User: What is the target, and where does the binder sit?

Target: MKAIEIKNANFAYDRDPVLRDLNLTLMNKEKITIIGGNGVGKTTLIKVIIGELKLKSGQIKIFEEDLNINSLKKIGYVPQSQKENLYTFPISVKELVTLQLYESMGMIKIPRKIHYDKTMELLKKMNLEKYADYPLRDLSGGLRQRVVITRALMNNPEILIFDEPTSGVDENSKRQFAKTIEDLNTNFDVSIILITHELDWVKNNLQMDRFYELKKGGLELVTV

Starting binder: MKKEDTLLGLIPYLQEKAEEKFRERYGDNDDPDDLEFFVDRQIMNLLFVEDAAEELIEEVAAQ

Backbone model:
Amino acid sequence: MKAIEIKNANFAYDRDPVLRDLNLTLMNKEKITIIGGNGVGKTTLIKVIIGELKLKSGQIKIFEEDLNINSLKKIGYVPQSQKENLYTFPISVKELVTLQLYESMGMIKIPRKIHYDKTMELLKKMNLEKYADYPLRDLSGGLRQRVVITRALMNNPEILIFDEPTSGVDENSKRQFAKTIEDLNTNFDVSIILITHELDWVKNNLQMDRFYELKKGGLELVTV
Amino acid sequence: MKKEDTLLGLIPYLQEKAEEKFRERYGDNDDPDDLEFFVDRQIMNLLFVEDAAEELIEEVAAQ
């Protein structure tokens, strides 16, 4: 079964094309890497997959369903943890993780005891309970990475998309990340898209099924 | 006394900023379900930190 299928996807900001006849298949339980330089459309691709940007033409299916509230709930997005805009935002670990439950907060969107309880339960399981009241700025790069991963796991996603997860992260934290990725894929059957520029590190530390390069608005299979 | 839940004050602010972004990008779309979906995605995927981050950070800190 295909977890994600993108067929002939096109997207442009006004008259400037970014995605051009892009095709991608992620099989269920697969791990793939997408590499590419800055400004080649990686962020645009992510935003199309998570439903923030609408394609000009083409199709996206998630587990054989068109993009909708239900199919998109299966996707967890893990933003770049070392991005200054994220870690300087005045939000605690507990608050950041609890925001993942926003949809379930009712019509008025009021966080309730059950939301905070679920958050603390997950933080405890991930051995992060003692950092619950810390602002993200006070955490090491490795701890921030663990926090953003933890929040993405809150709704038990079937697909995880990682945006530059090893950028600005120390070597010990990169090794822990690799173990986490292998565990999620092998033991929890999570399908993974890893978007990065660190091809050599990924080849040496993770078992990816396929590698793609994003260039000229499309994806090309890379021989490794 | 923790009188104000930080999320209780933060969420309405994030909703407002996501609404502004939706109107800027999709101004012709008056469908309330599309707006609700967009706001949901902005908050759950932390997309509100990608835009005007310094301005947003300053306004949140001032609350």

Expert: The target is ZnuC, the ATP-binding protein of a zinc importer from Bacillota. A 63-residue, three-helix minibinder covers its hydrophobic F89, I91, L99 and Y102 and reaches toward E52 and Y77. All structures and binding effects here are computed, with no binder made or tested. Replacements are in the binder, and each variant is compared with the parent, the best design so far.

User: What does L7->F do?

Expert: L7, in the first helix, packs against target E95, T98, L99, P111 and Y116. The variant underperforms in silico. Phenylalanine touches the same residues, so its contacts offer little explanation, though a few others are lost elsewhere.

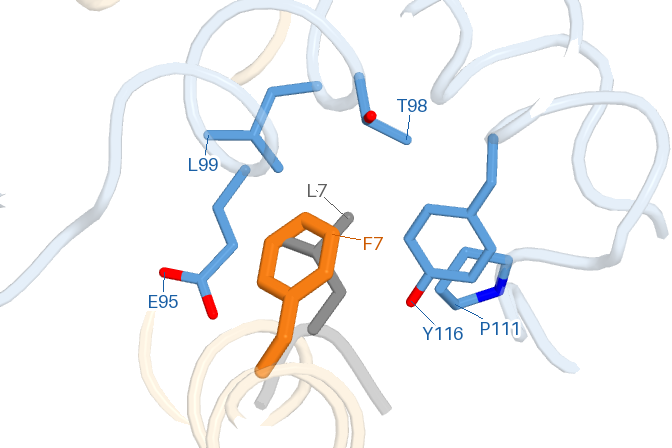
L7->F near target E95, L99 and P111, with the old side chain gray, the new one orange and target residues blue. Only one of the repeated predictions is pictured each time, with dashes for its possible hydrogen bonds; the description keeps to bonds found in a majority of the models.

User: And L10->I/I43->V?

Expert: L10 touches target I91, while I43, in the second helix, meets L99 and Y102. The pair is predicted to be deleterious. I10 shifts to target F89 and V43 loses L99. Thinner hydrophobic packing may be responsible, but neither replacement is isolated.

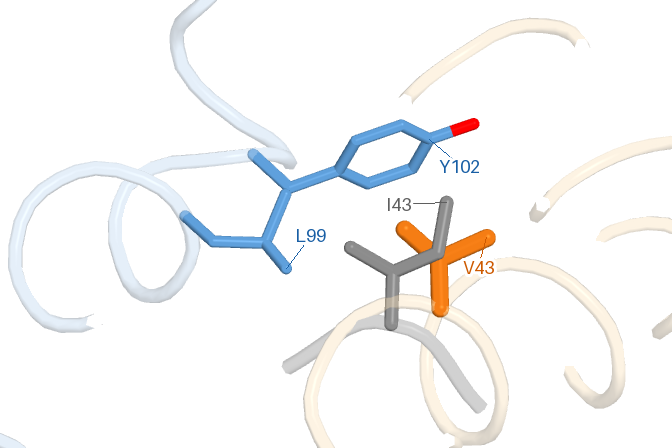
I43->V beside target L99 and Y102.

User: What about F38->M/L46->F?

Expert: F38 grazes target E52, and L46, in the third helix, contacts L96 and R151. This variant underperforms badly in silico. M38 lies along target G51 through K54, F46 moves to I91, L96 and L99, and binder K21 loses its salt bridge to E52. Either replacement could be disturbing the fit.

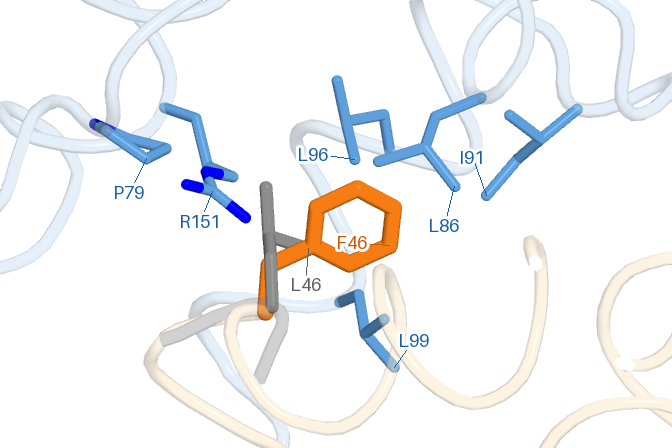
L46->F among target I91, L96, L99 and R151.

User: How does L7->A fare?

Expert: It shortens the leucine lying between target E95, L99 and P111, and the predicted effect is deleterious. Alanine makes only a backbone hydrogen bond to E95, probably leaving that hydrophobic surface uncovered.

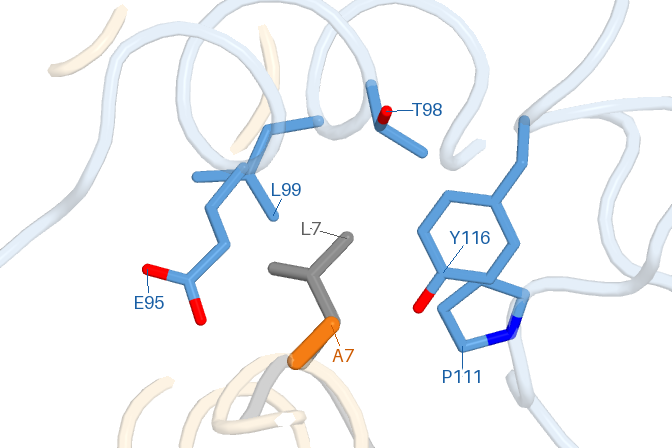
L7->A near target E95, L99 and P111.

User: And L8->M?

Expert: L8 only brushes target I110 and P111. The replacement is predicted to be strongly deleterious. No reliable binding arrangement emerges, which such light contacts do not explain.

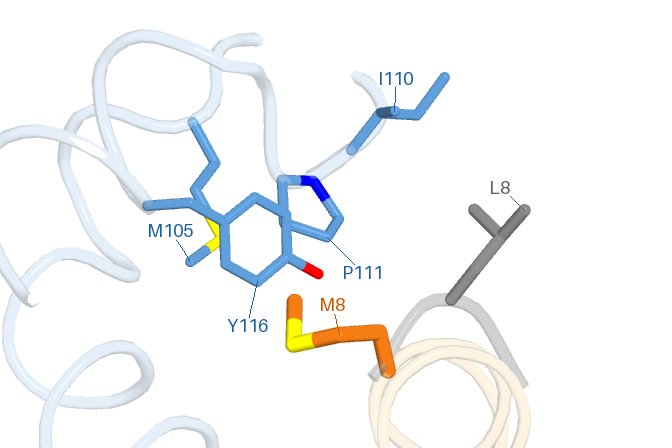
L8->M near target I110 and P111, with the variant overlaid on the parent's pose.

User: What happens with I11->P?

Expert: I11 nestles against target L99, Y102, M105 and P111. In silico, the variant underperforms severely and cannot be placed with confidence. Proline lacks the backbone NH that helical hydrogen bonding needs, so it probably distorts the first helix.

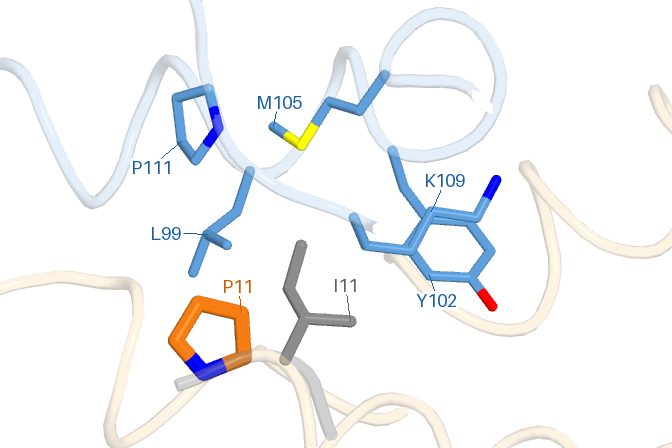
I11->P beside target L99, Y102, M105 and P111.

User: What about R41->Y?

Expert: R41, in the second helix, makes marginal contact with target I50 and L72. Tyrosine is predicted to be deleterious. It packs against both, but binder I11 loses Y102 and binder N45 loses I50. The rigid ring may gain its contacts at others' expense.

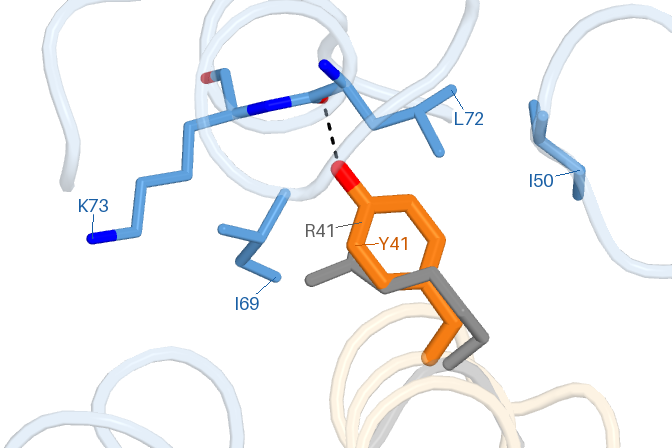
R41->Y beside target I50 and L72.

User: And Q42->L?

Expert: Q42 hydrogen-bonds to target E52. The variant underperforms in silico. Leucine holds no lasting contact, and binder K21's salt bridge also disappears, suggesting that this carboxylate needs polar partners.

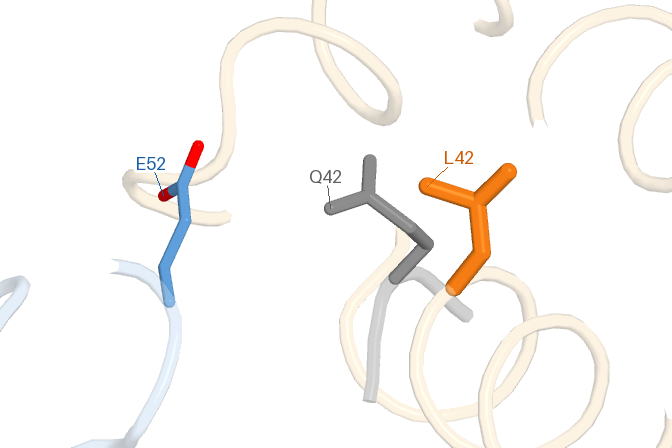
Q42->L beside target E52.

User: What does F37->A do?

Expert: F37, in the second helix, rests on target I69 and L72. The prediction is strongly deleterious. Alanine keeps only I69, and binder R25 loses its salt bridge to E52. So small a side chain may let the helix shift in this parent.

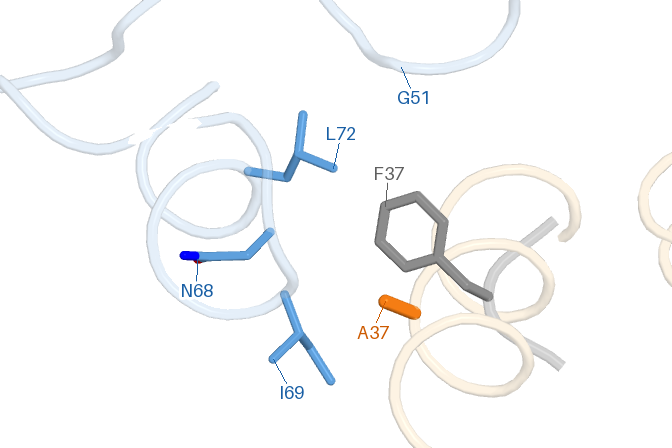
F37->A near target I69 and L72.

User: How about L47->E?

Expert: L47, in the third helix, touches target I50 and E52. This variant outperforms in silico and becomes the parent. Glutamate hydrogen-bonds to target Y77 and packs against Y77 and P79, while binder N45 gains a hydrogen bond to E52. A carboxylate suits the tyrosine hydroxyl, which plausibly explains the gain.

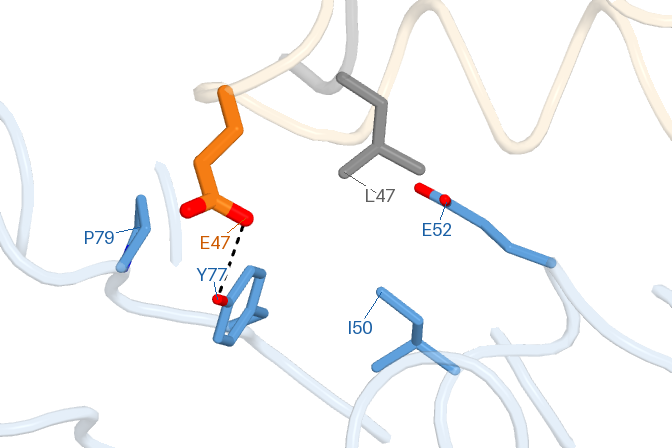
L47->E among target I50, E52, Y77 and P79.

User: And D40->N?

Expert: D40, in the second helix, lies against target Y102. The replacement is predicted to be neutral, so the parent stays. Asparagine keeps that contact, which apparently does not need a charge.

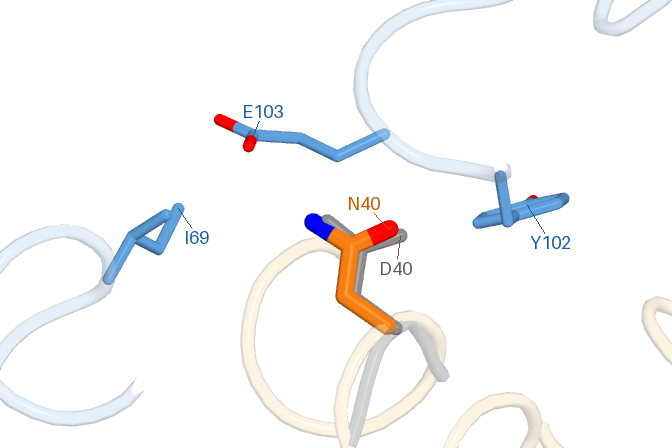
D40->N near target Y102 and E103.

User: What about M44->E/D51->Y?

Expert: M44 touches target Q100 and hydrogen-bonds through its backbone to R151, while D51 has no regular partner. Together they are predicted to be neutral and are not kept. E44 loses Q100 but retains the backbone bond, which may matter more, and Y51 finds no partner either.

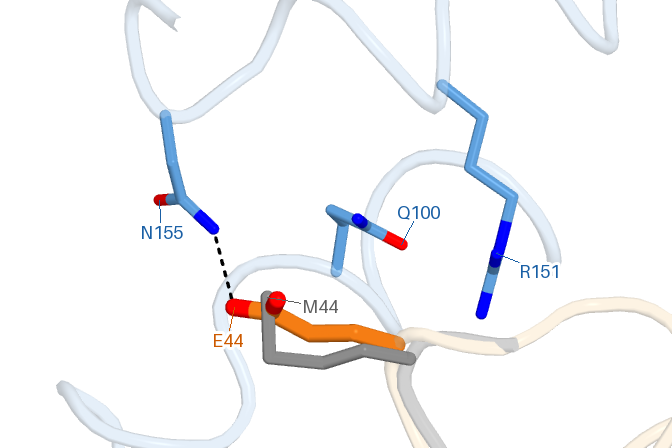
M44->E near target Q100 and R151.

User: How does D5->L fare?

Expert: D5, in the loop before the first helix, has no consistent target contact. Leucine is predicted to be beneficial and joins the parent. It packs against target F89 and P90, probably extending the hydrophobic interface onto surface that aspartate suits poorly.

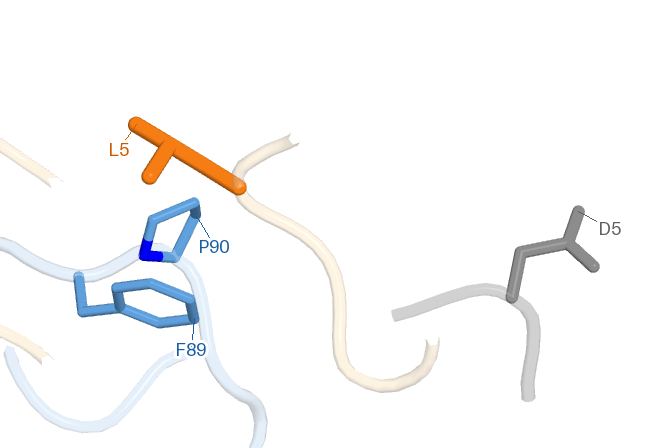
D5->L near target F89 and P90, with the old binder overlaid on the new pose.

User: And E54->N?

Expert: E54, in the third helix, touches and hydrogen-bonds to target N85. The variant underperforms in silico. Asparagine merely skims target N85, T88 and F89, and is probably too short to keep the bond.

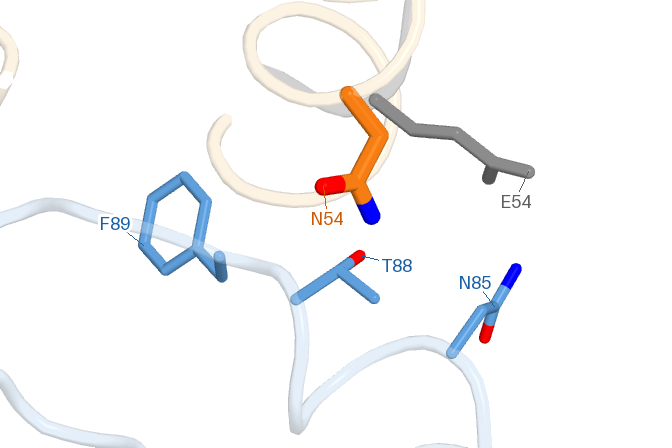
E54->N near target N85, T88 and F89.

User: What does F37->V do?

Expert: F37 now contacts target N68, I69 and L72. The predicted effect is neutral, and phenylalanine stays. Valine touches only I69, as alanine did, so contacts do not explain their different outcomes. Valine's extra bulk or the changed parent may compensate.

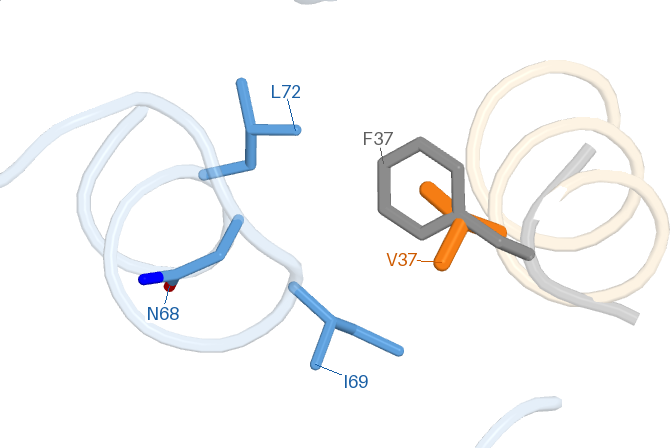
F37->V near target N68, I69 and L72.

User: And E50->W?

Expert: Binder E50, in the third helix, sits against target K83 and L86. In silico, the variant performs about like the parent and is dropped. Tryptophan reaches target Q82, Y87, I91, L96 and L136, but that packing may only offset losing a negative charge near lysine.

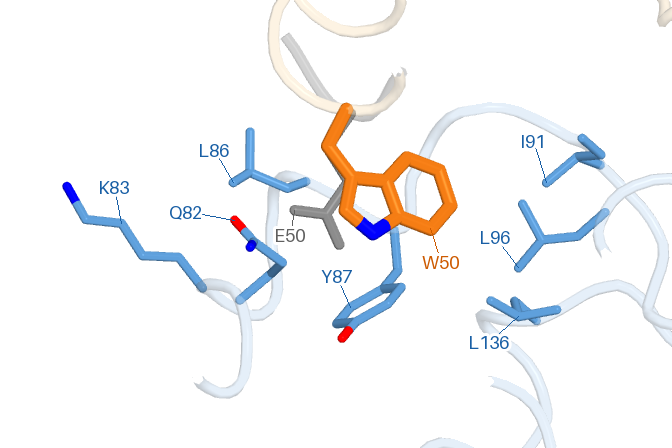
E50->W among target K83, L86, Y87, I91 and L96.

User: What about L7->F/R41->A?

Expert: In this parent, L7 touches only target E95, while R41 contacts L72 and hydrogen-bonds to the I50 backbone. The pair outperforms in silico and is carried forward. F7 covers target I91, E95, L99 and P111, A41 is barely in contact, and binder R25 regains its salt bridge to E52. The ring may restore packing that leucine had lost. However, L7->F alone underperformed in the starting binder, and neither replacement can be credited separately here.

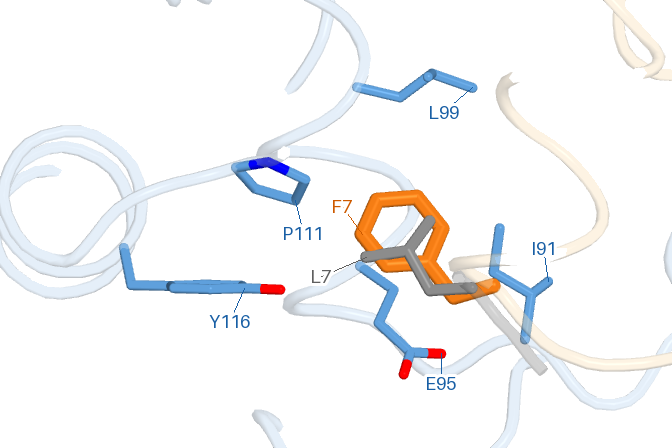
L7->F among target I91, E95, L99 and P111.

User: And D40->N in this parent?

Expert: D40 now touches target I69 and E103. The replacement is again predicted to be neutral and is not kept. N40 contacts target Y102 and E103, and removing a negative charge beside that glutamate appears to matter little.

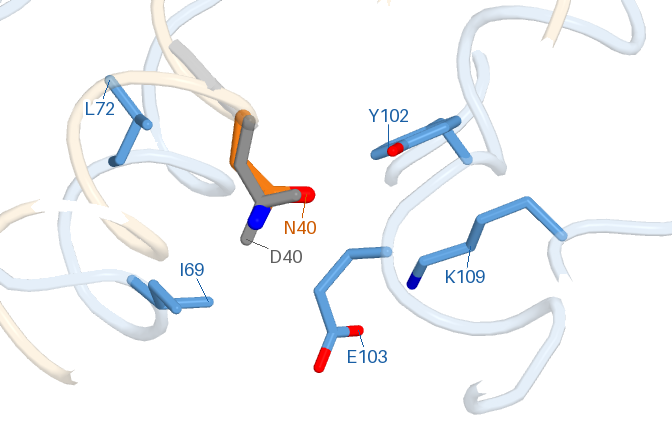
D40->N near target I69, Y102 and E103.

User: Which design is best overall?

Expert: The one carrying D5->L/L7->F/R41->A/L47->E. It far outperforms the starting binder in silico, with a confidently predicted interface.

Final binder: MKKELTFLGLIPYLQEKAEEKFRERYGDNDDPDDLEFFVDAQIMNLEFVEDAAEELIEEVAAQ

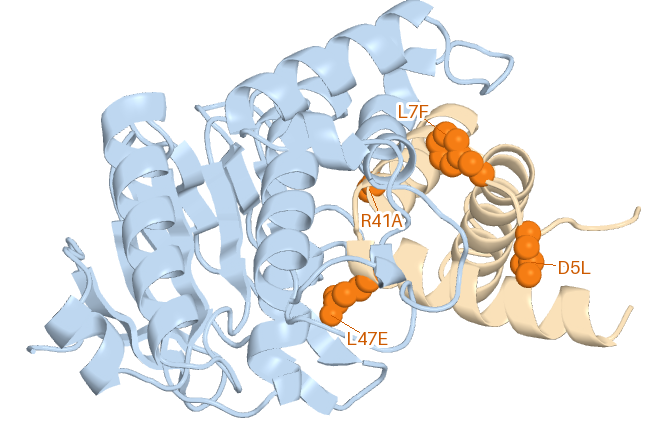
The final complex, with the target pale blue, the binder pale orange and side chains that differ from the start as orange spheres.

User: What does this target want from a binder?

Expert: The predictions favor hydrophobic side chains over target F89, P90, I91, L99, Y102 and P111. Binder L5, F7, L10, I11 and I43 supply them, with the choice of leucine or phenylalanine at position 7 depending on the rest of the design. Binder F37 covers target I69 and L72, although valine serves in one parent.

Around that core, the predictions favor polar partners: binder K21, R25 and Q42 for target E52, glutamate at 47 for Y77, and glutamate at 54 for N85. Binder positions 40 and 50 tolerate the replacements tried, as do 44 and 51 together.

They disfavor proline at 11, methionine at 8, alanine at 7 or 37, tyrosine at 41, leucine at 42 and asparagine at 54, along with the paired replacements at 10/43 and 38/46. Extra contacts alone do not ensure better predicted binding.